Engineer: The target is an Immunity protein 45 domain-containing protein from Pseudomonadota: MNWIALPLLADKQIFRGAVFRFSGKHPFEDVVDFMLIDEGDSDIGLKLICSTGYHAGQTELILPKESGYENGGLSLDWLLANWEKWVYPECSVNDVLVIDGYPSNF

The starting minibinder is: MNIIIILIEVAEKYLRGEEDWLEIAYRAMAEYRAEAEEREEEGDEEGAEAAYEEVEALDDLVYVLRAGKVEADELEDIVYELTERLEELSQ

Co-folded model of the target and the binder:
């Protein structure tokens, strides 16, 4: 899988390991990645961490109960509707790229 | 605009469970960033740095709140301290 625009993702749910790439503004860098990972203390067991730049490894968002898809994972519909409100208001969700994991090709 | 007032507003919205706290914080960050850029173009490096520091203060608050690791009573104490500092500056 290559990077695709988030609204074009065919699946209705997004699983841990997925990476969301977007354009950041100070104090973030020009290219920012948030990675979806497991979080045992949250309602749906998922959070976003920053995987790029000076904020690498920081928890950016513990995902709320309503963001979960019925059969597990993060709901794409919720994320599209709530990106600006919950994740990063300074980037339109239409400009967010997604990949299901960092490529492992050397 | 006064950064302490904005920090109090963001923290209080979070405490009340109001969902627009993030948008308020980022809107303020955008305004301070625009000020910093304007100061740089005017050659006012000290003013630009001060405005960038306000952006970073808001970013730090957003980080603490989004990580979900701050307890409500800790945040209430922070709001109390900010409110007292605001009153001192107005004297």
């Amino acid at each position: 899988m290559n990077w695709i625009a988030l609204p074009l993702l065919a699946d209705k749910q997004i699983f841990r390991g997925a990476v969301f790439r977007f354009s950041g503004k100070h104090p973030f860098e020009d290219v920012v990645d948030f990675m979806l990972i497991d979080e045992g203390d949250s309602d749906i067991g998922l959070k976003l961490i920053c995987s790029t730049g000076y904020h690498a490894g920081q928890t950016e968002l513990i995902l709320p109960k309503e963001s979960g898809y019925e059969n597990g994972g993060l709901s794409l519909d919720w994320l599209l509707a709530n990106w600006e409100k919950w994740v990063y208001p300074e980037c339109s969700v239409n400009d967010v790229l997604v990949i299901d994991g960092y490529p492992s090709n050397f | 605009m006064n950064i302490i007032i904005i920090l109090i507003e963001v923290a209080e919205k979070y405490l009340r469970g109001e969902e627009d706290w993030l948008e308020i914080a980022y809107r303020a960050m955008a305004e301070y960033r625009a000020e910093a850029e304007e100061r740089e173009e005017e050659g006012d490096e000290e003013g630009a740095e001060a405005a960038y520091e306000e952006v970073e203060a808001l970013d730090d608050l957003v980080y603490v709140l989004r990580a979900g690791k701050v307890e409500a009573d800790e945040l209430e104490d922070i709001v109390y301290e900010l409110t007292e500092r605001l009153e001192e500056l107005s004297q």

Analyst: All structures here are computed, and the effects on binding are estimates that no experiment has tested.

Engineer: The first binder edit is M29→T, in helix 2, where methionine just grazes target H26 and P27. Should this variant bind worse than the start?

Analyst: Yes, it is predicted to bind far worse, with no reliable placement on the target. Such light contacts hardly explain that, though β-branched threonine may unsettle the helix. M29 stays.

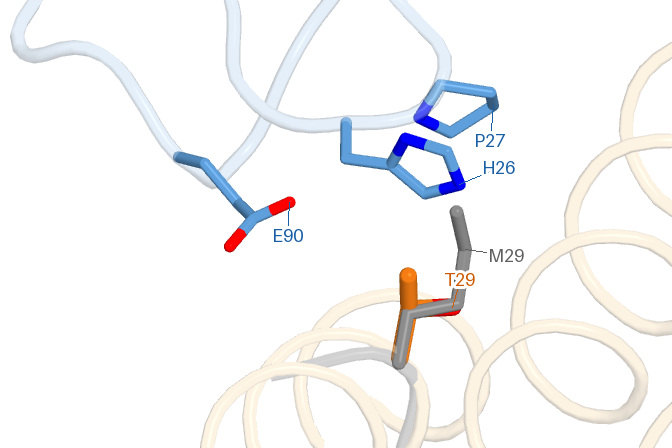
M29→T overlaid on the earlier pose near target H26, P27 and E90, with the old side chain gray, the new one orange and target residues blue. Here and below, any dashes link polar atoms that lie close in one sampled model; some don't hold up in repeat predictions, and the text doesn't count them.

Engineer: Binder L22 rests on target W86 and P89, and Y63, in helix 3, on target Q58. Are L22→M and Y63→E likely to be harmful?

Analyst: No, they are predicted to be neutral, and neither is kept. Methionine retains leucine's partners, while E63 sits near target E60, a pairing of like charges with no evident net cost here.

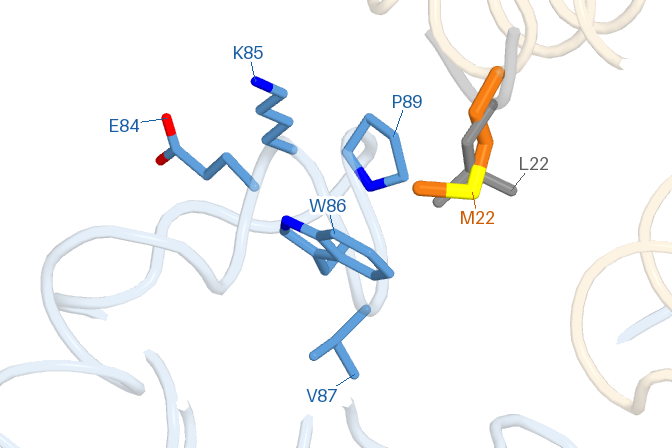
L22→M beside target W86 and P89.

Engineer: Binder R33, in helix 2, lies against target K25 and H26, hydrogen-bonds to the latter's backbone and forms a salt bridge with target E90. Is binding lost with R33→P plus L22→E?

Analyst: Yes, predicted binding declines sharply, and no convincing complex forms. Proline probably disrupts the helix, and glutamate may suit leucine's nonpolar patch poorly. Both are dropped.

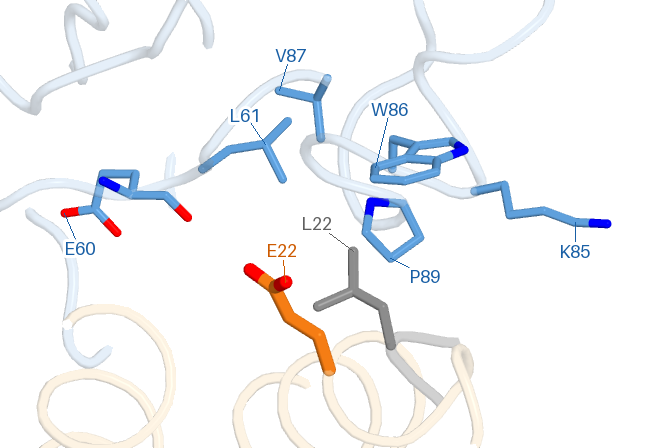
L22→E with target K85, W86 and P89.

Engineer: In helix 3, R66 hydrogen-bonds to the backbone of target E60 and V87, and A67 touches target T59. Can I order R66→W with A67→F without risking binding?

Analyst: No, binding is expected to drop steeply, and the pose is uncertain. Two bulky rings may crowd the site while giving up arginine's hydrogen bonds.

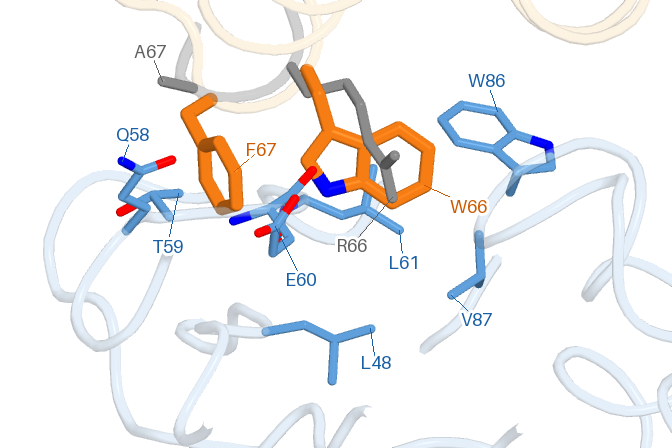
R66→W and A67→F overlaid on the earlier pose near target T59, E60 and V87.

Engineer: Binder A30 only brushes target E90. Does A30→D, together with R66→Y, reduce binding?

Analyst: Yes, greatly in the prediction, leaving no dependable pose. Aspartate may repel target E90, and tyrosine is unlikely to reproduce arginine's bonds to the backbone. Either could be responsible.

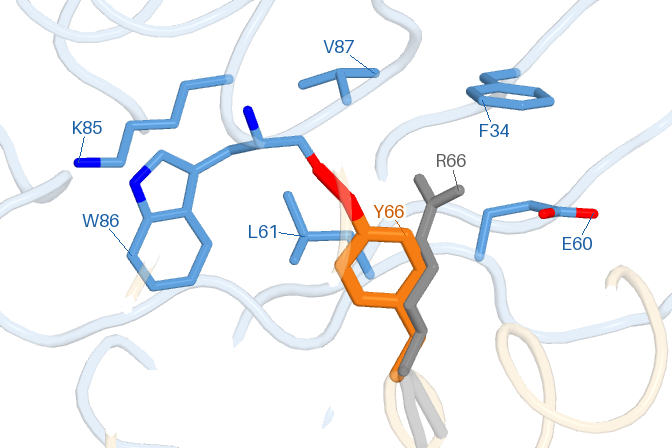
R66→Y with target E60, W86 and V87.

Engineer: Y26, in binder helix 2, lies across target Y88, P89 and E90. Should Y26→F with M29→H bind worse than the start?

Analyst: Yes, far worse by prediction. Without a trustworthy pose, I cannot separate losing the hydroxyl from replacing methionine, although position 29 already looks sensitive.

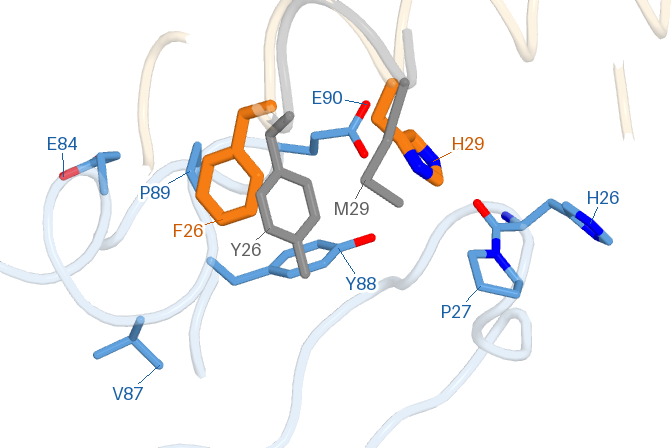
Y26→F and M29→H overlaid on the earlier pose near target H26, P27, Y88 and P89.

Engineer: V55, in binder helix 3, touches target H26, as R33 does. Are R33→T and V55→L likely to be harmful?

Analyst: Yes, they are predicted to hurt, and the binder's placement is unresolved. Threonine probably cannot reach arginine's partners, and leucine's part is unclear. The start remains the best design so far.

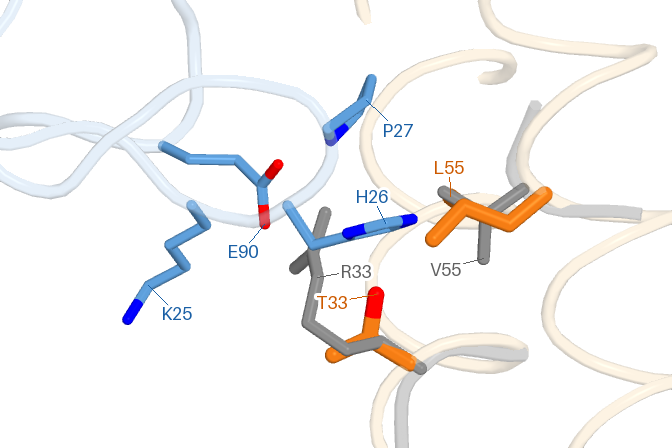
R33→T and V55→L overlaid on the earlier pose near target K25, H26 and E90.

Engineer: Binder loop residue E19 forms a salt bridge with target K85, and D59, in helix 3, meets target P27. Is binding lost with E19→D and D59→H?

Analyst: No, predicted binding improves, and both carry forward. D19 keeps the bridge, and H59 touches target P27, F28 and H55, a ring-rich patch that may prefer histidine to a carboxylate. Binder Y63 also gains contact with target H55 and E60 and a hydrogen bond to target Q58.

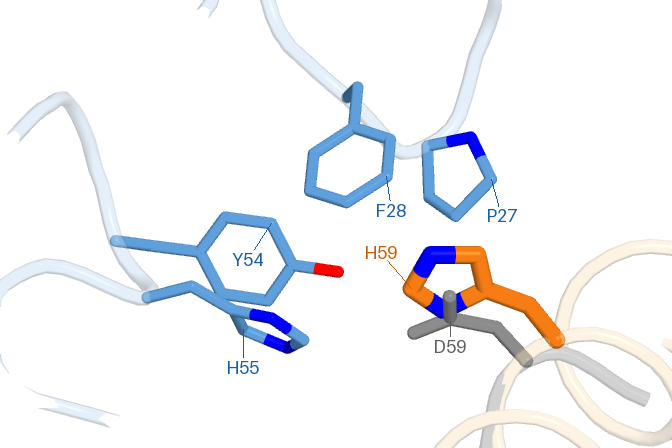
D59→H among target P27, F28 and H55.

Engineer: Can I safely order Y26→F with A67→Y, changing the residues against target Y88 to E90 and T59?

Analyst: No, expected binding falls below the best design so far. Both rings keep their predecessors' partners, but binder Y63 loses its new contacts, perhaps because a large residue one turn away displaces it.

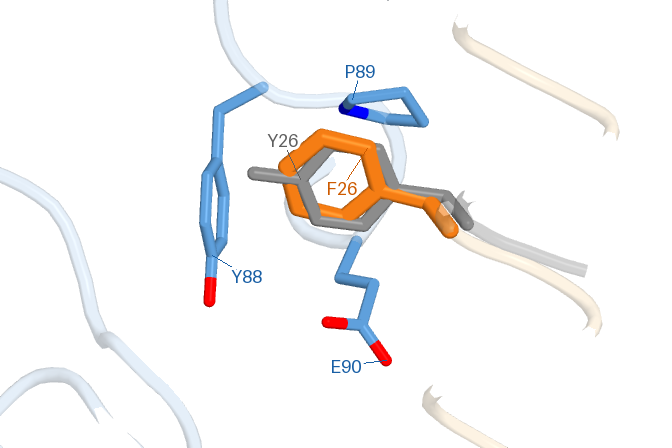
Y26→F beside target Y88, P89 and E90.

Engineer: Do L22→I, facing target W86 and P89, and A67→T, facing target T59, reduce binding?

Analyst: Yes, modeled binding weakens, so this variant is set aside. I22 keeps the same partners and T67 adds target E60, but binder Y63 loses target H55 and Q58, which may account for the decline.

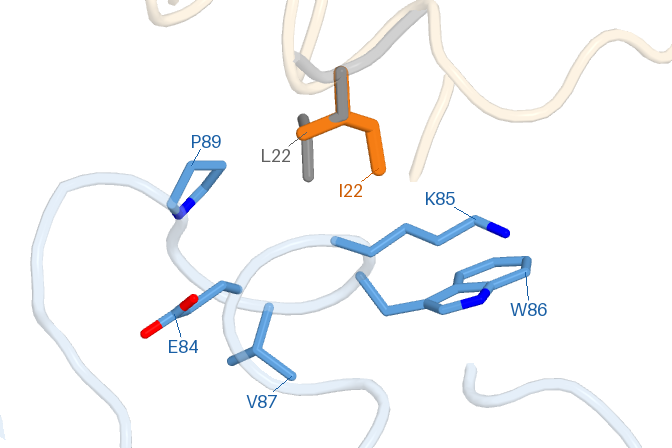
L22→I near target W86 and P89.

Engineer: Binder Y63 touches target H55, Q58 and E60, with a hydrogen bond to that glutamine. Should Y63→K with A67→T bind worse than the best design so far?

Analyst: No, it is predicted to bind better, and both edits are kept. K63 preserves the hydrogen bond and forms a salt bridge with target E60, while T67 touches target T59 and E60. Charge pairing plausibly helps, and threonine may fit better beside lysine than beside tyrosine.

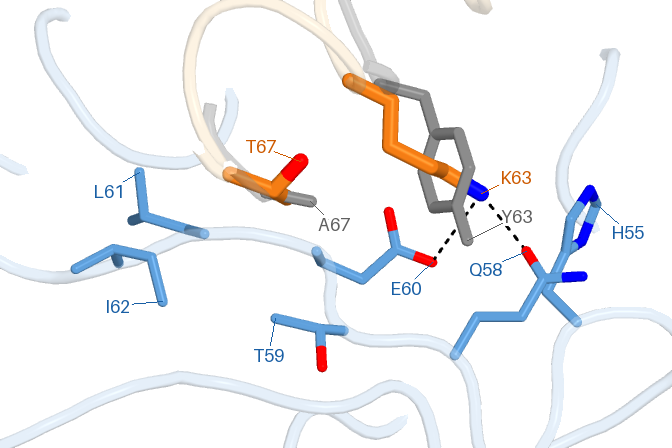
Y63→K and A67→T with target Q58, T59 and E60.

Engineer: E54, in binder helix 3, has no lasting target contact. Is E54→K with L22→I likely to be harmful?

Analyst: No, the pair is predicted to help and is adopted. I22 still meets target W86 and P89, and K54 finds no regular partner, so the contacts leave the gain unexplained.

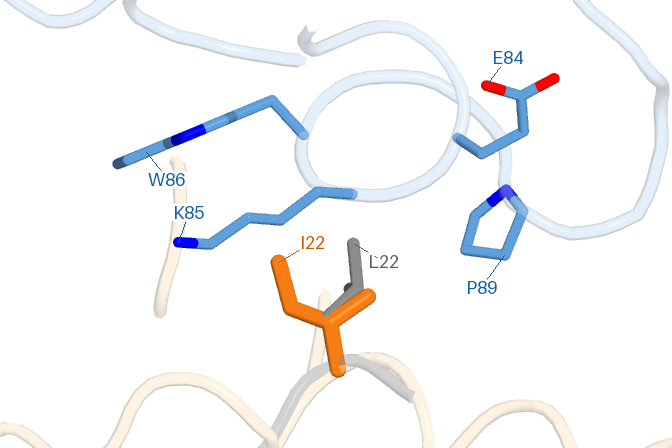
L22→I alongside target K85, W86 and P89.

Engineer: Binder W21, in helix 2, has no consistent target partner, while E56, in helix 3, hydrogen-bonds to target H26. Is binding lost with W21→Y and E56→D?

Analyst: No, computed binding rises, and both stay. Y21 remains unengaged, D56 keeps the bond, and binder K63 now also leans on target E60. The shorter acid may hold its bond with less flexibility, but neither edit is isolated.

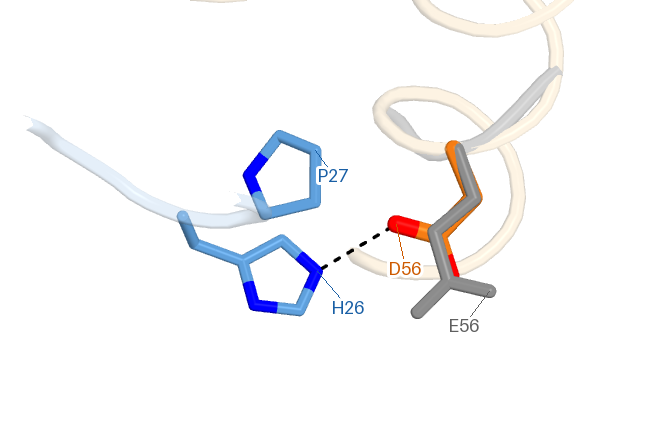
E56→D next to target H26 and P27.

Engineer: Binder R33 still bridges to target E90, and R66 now bonds to the backbone of target E60, I62, W86 and V87. Can I order R33→D with R66→N without worry?

Analyst: No, a large drop is predicted, with no credible pose. Aspartate would turn attraction to target E90 into repulsion, and asparagine is probably too short to replace arginine.

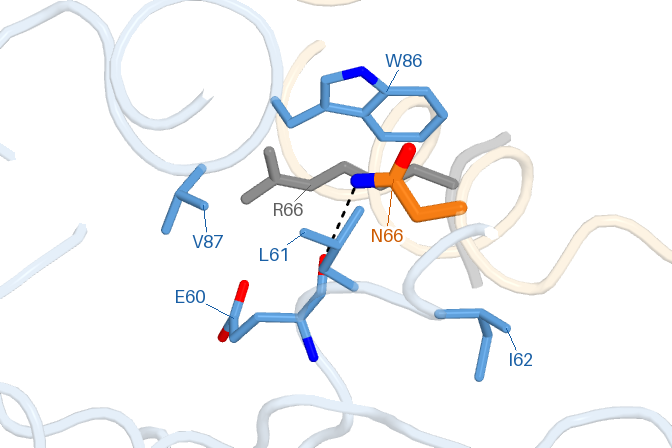
R66→N with target E60, I62, W86 and V87.

Engineer: E23, in binder helix 2, touches target K85. Does E23→S with R66→Q reduce binding?

Analyst: Yes, the predicted reduction is large. S23 loses its contact. Q66 keeps target L61, I62 and W86 but loses the bonds to the backbone of target E60 and V87, suggesting that an amide cannot match arginine's spread of hydrogen-bond donors.

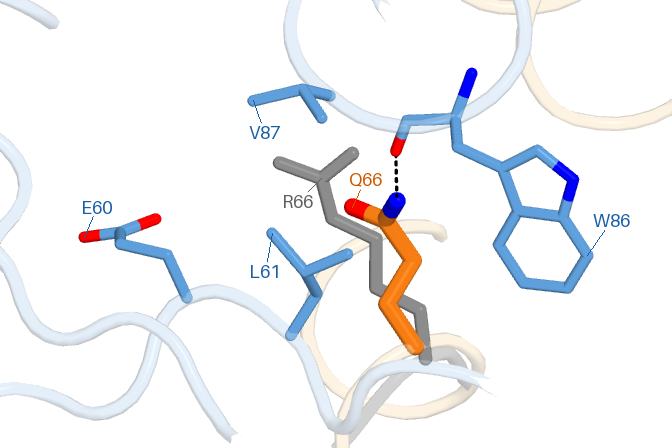
R66→Q among target E60, L61, W86 and V87.

Engineer: In helix 3, Y52 rests on target H26, and K63 engages target Q58 and E60. Should Y52→L with K63→M bind worse than the best design so far?

Analyst: Yes, much worse in the prediction. L52 still touches target H26, and M63 target E60, but lysine's hydrogen bond and salt bridge are gone. Losing those, the aromatic ring at 52, or both may explain it.

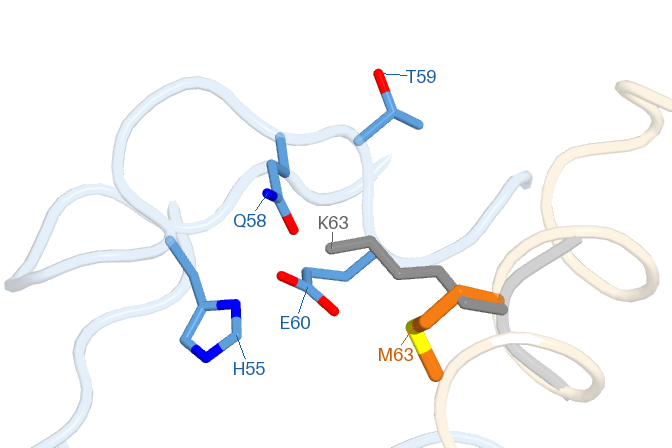
K63→M near target Q58 and E60.

Engineer: R39, in binder helix 2, makes no persistent target contact. Is R39→L likely to be harmful?

Analyst: No, it is predicted to be neutral, probably because leucine does not engage the target either. R39 stays.

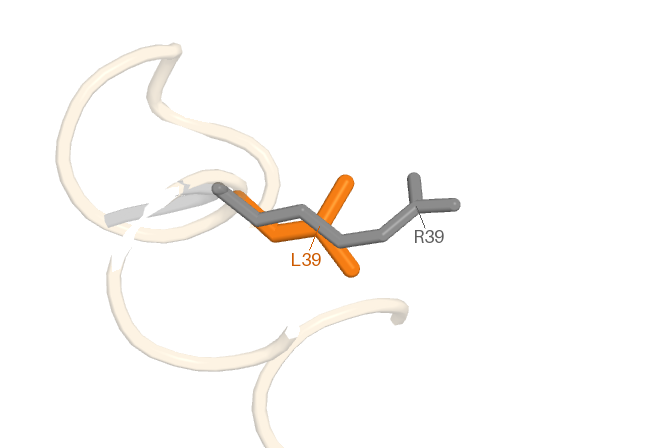
R39→L, with no target residue close enough to draw.

Engineer: Binder H59 sits against target P27 and F28. Is binding lost with H59→N plus R66→S, at the backbone-bonding arginine?

Analyst: Yes, predicted binding falls heavily, and no clear pose emerges. Serine probably cannot span arginine's partners, and losing histidine's ring may add to the cost.

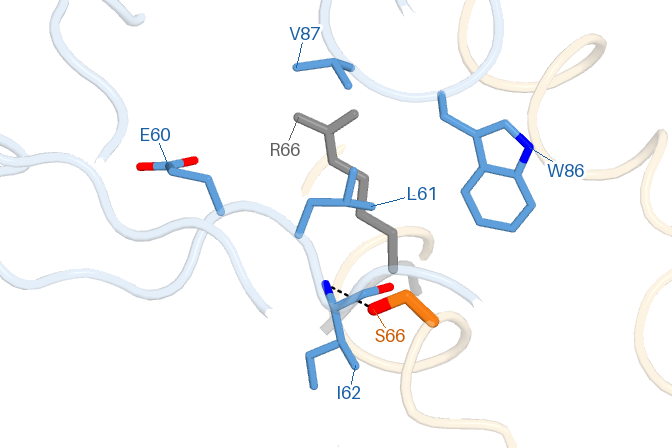
R66→S with target E60, W86 and V87.

Engineer: L75, in binder helix 4, has no stable contact with the target. Can I order L75→A without losing binding?

Analyst: Yes, binding is expected to improve, and the edit is kept. A75 also stays off the target, while binder K63 no longer leans on target E60 but retains the salt bridge. These contacts do not explain the gain; the helices may settle differently.

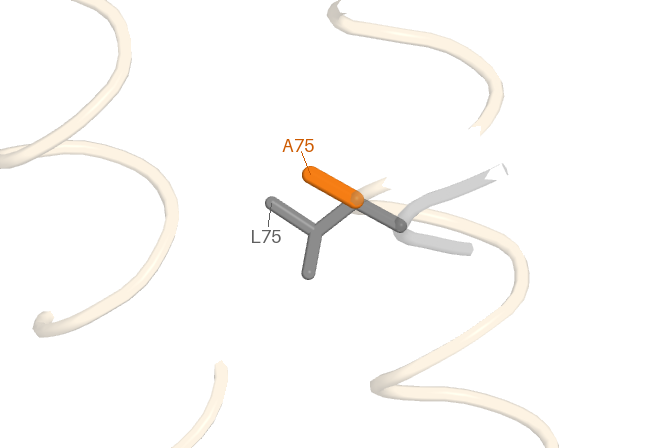
L75→A, with no target residue near enough to show.

Engineer: Which design is best overall?

Analyst: This last variant, predicted to bind far better than the start. It carries E19→D, W21→Y, L22→I, E54→K, E56→D, D59→H, Y63→K, A67→T and L75→A: MNIIIILIEVAEKYLRGEDDYIEIAYRAMAEYRAEAEEREEEGDEEGAEAAYEKVDALHDLVKVLRTGKVEADEAEDIVYELTERLEELSQ

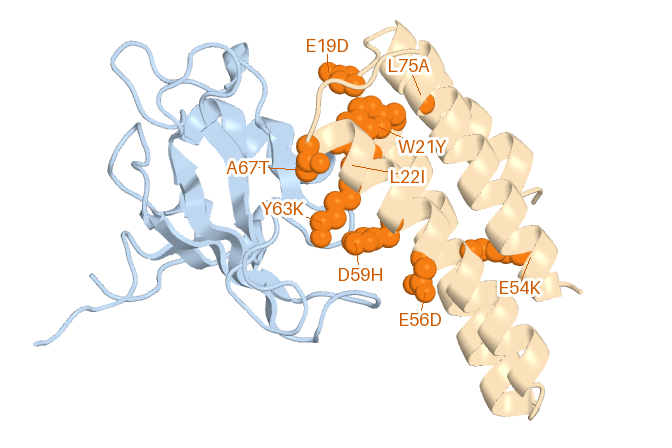
The final complex, with the target pale blue, the binder pale orange and side chains that differ from the start as orange spheres.

Engineer: What does this target want from a binder?

Analyst: The predictions favor two arginines: R66 bonding to the backbone of target E60, W86 and V87, and R33 linking target H26 and E90. Every variant replacing either fares worse, though each includes a second edit.

They also favor a nonpolar residue at binder position 22 and tyrosine at 26 around target P89, an acid at 19 for target K85, and Y52, V55 and a short acid at 56 around target H26. Further along helix 3, histidine at 59 suits target P27 and F28, while lysine at 63 with threonine at 67 suits target Q58 to E60. Most of these preferences rest on paired edits, and context matters: L22→I and A67→T lose together, yet each appears in an improved variant.

The predictions argue against bulky rings at 67, proline within helix 2, acids facing target E90, and replacing M29, however light its contact looks.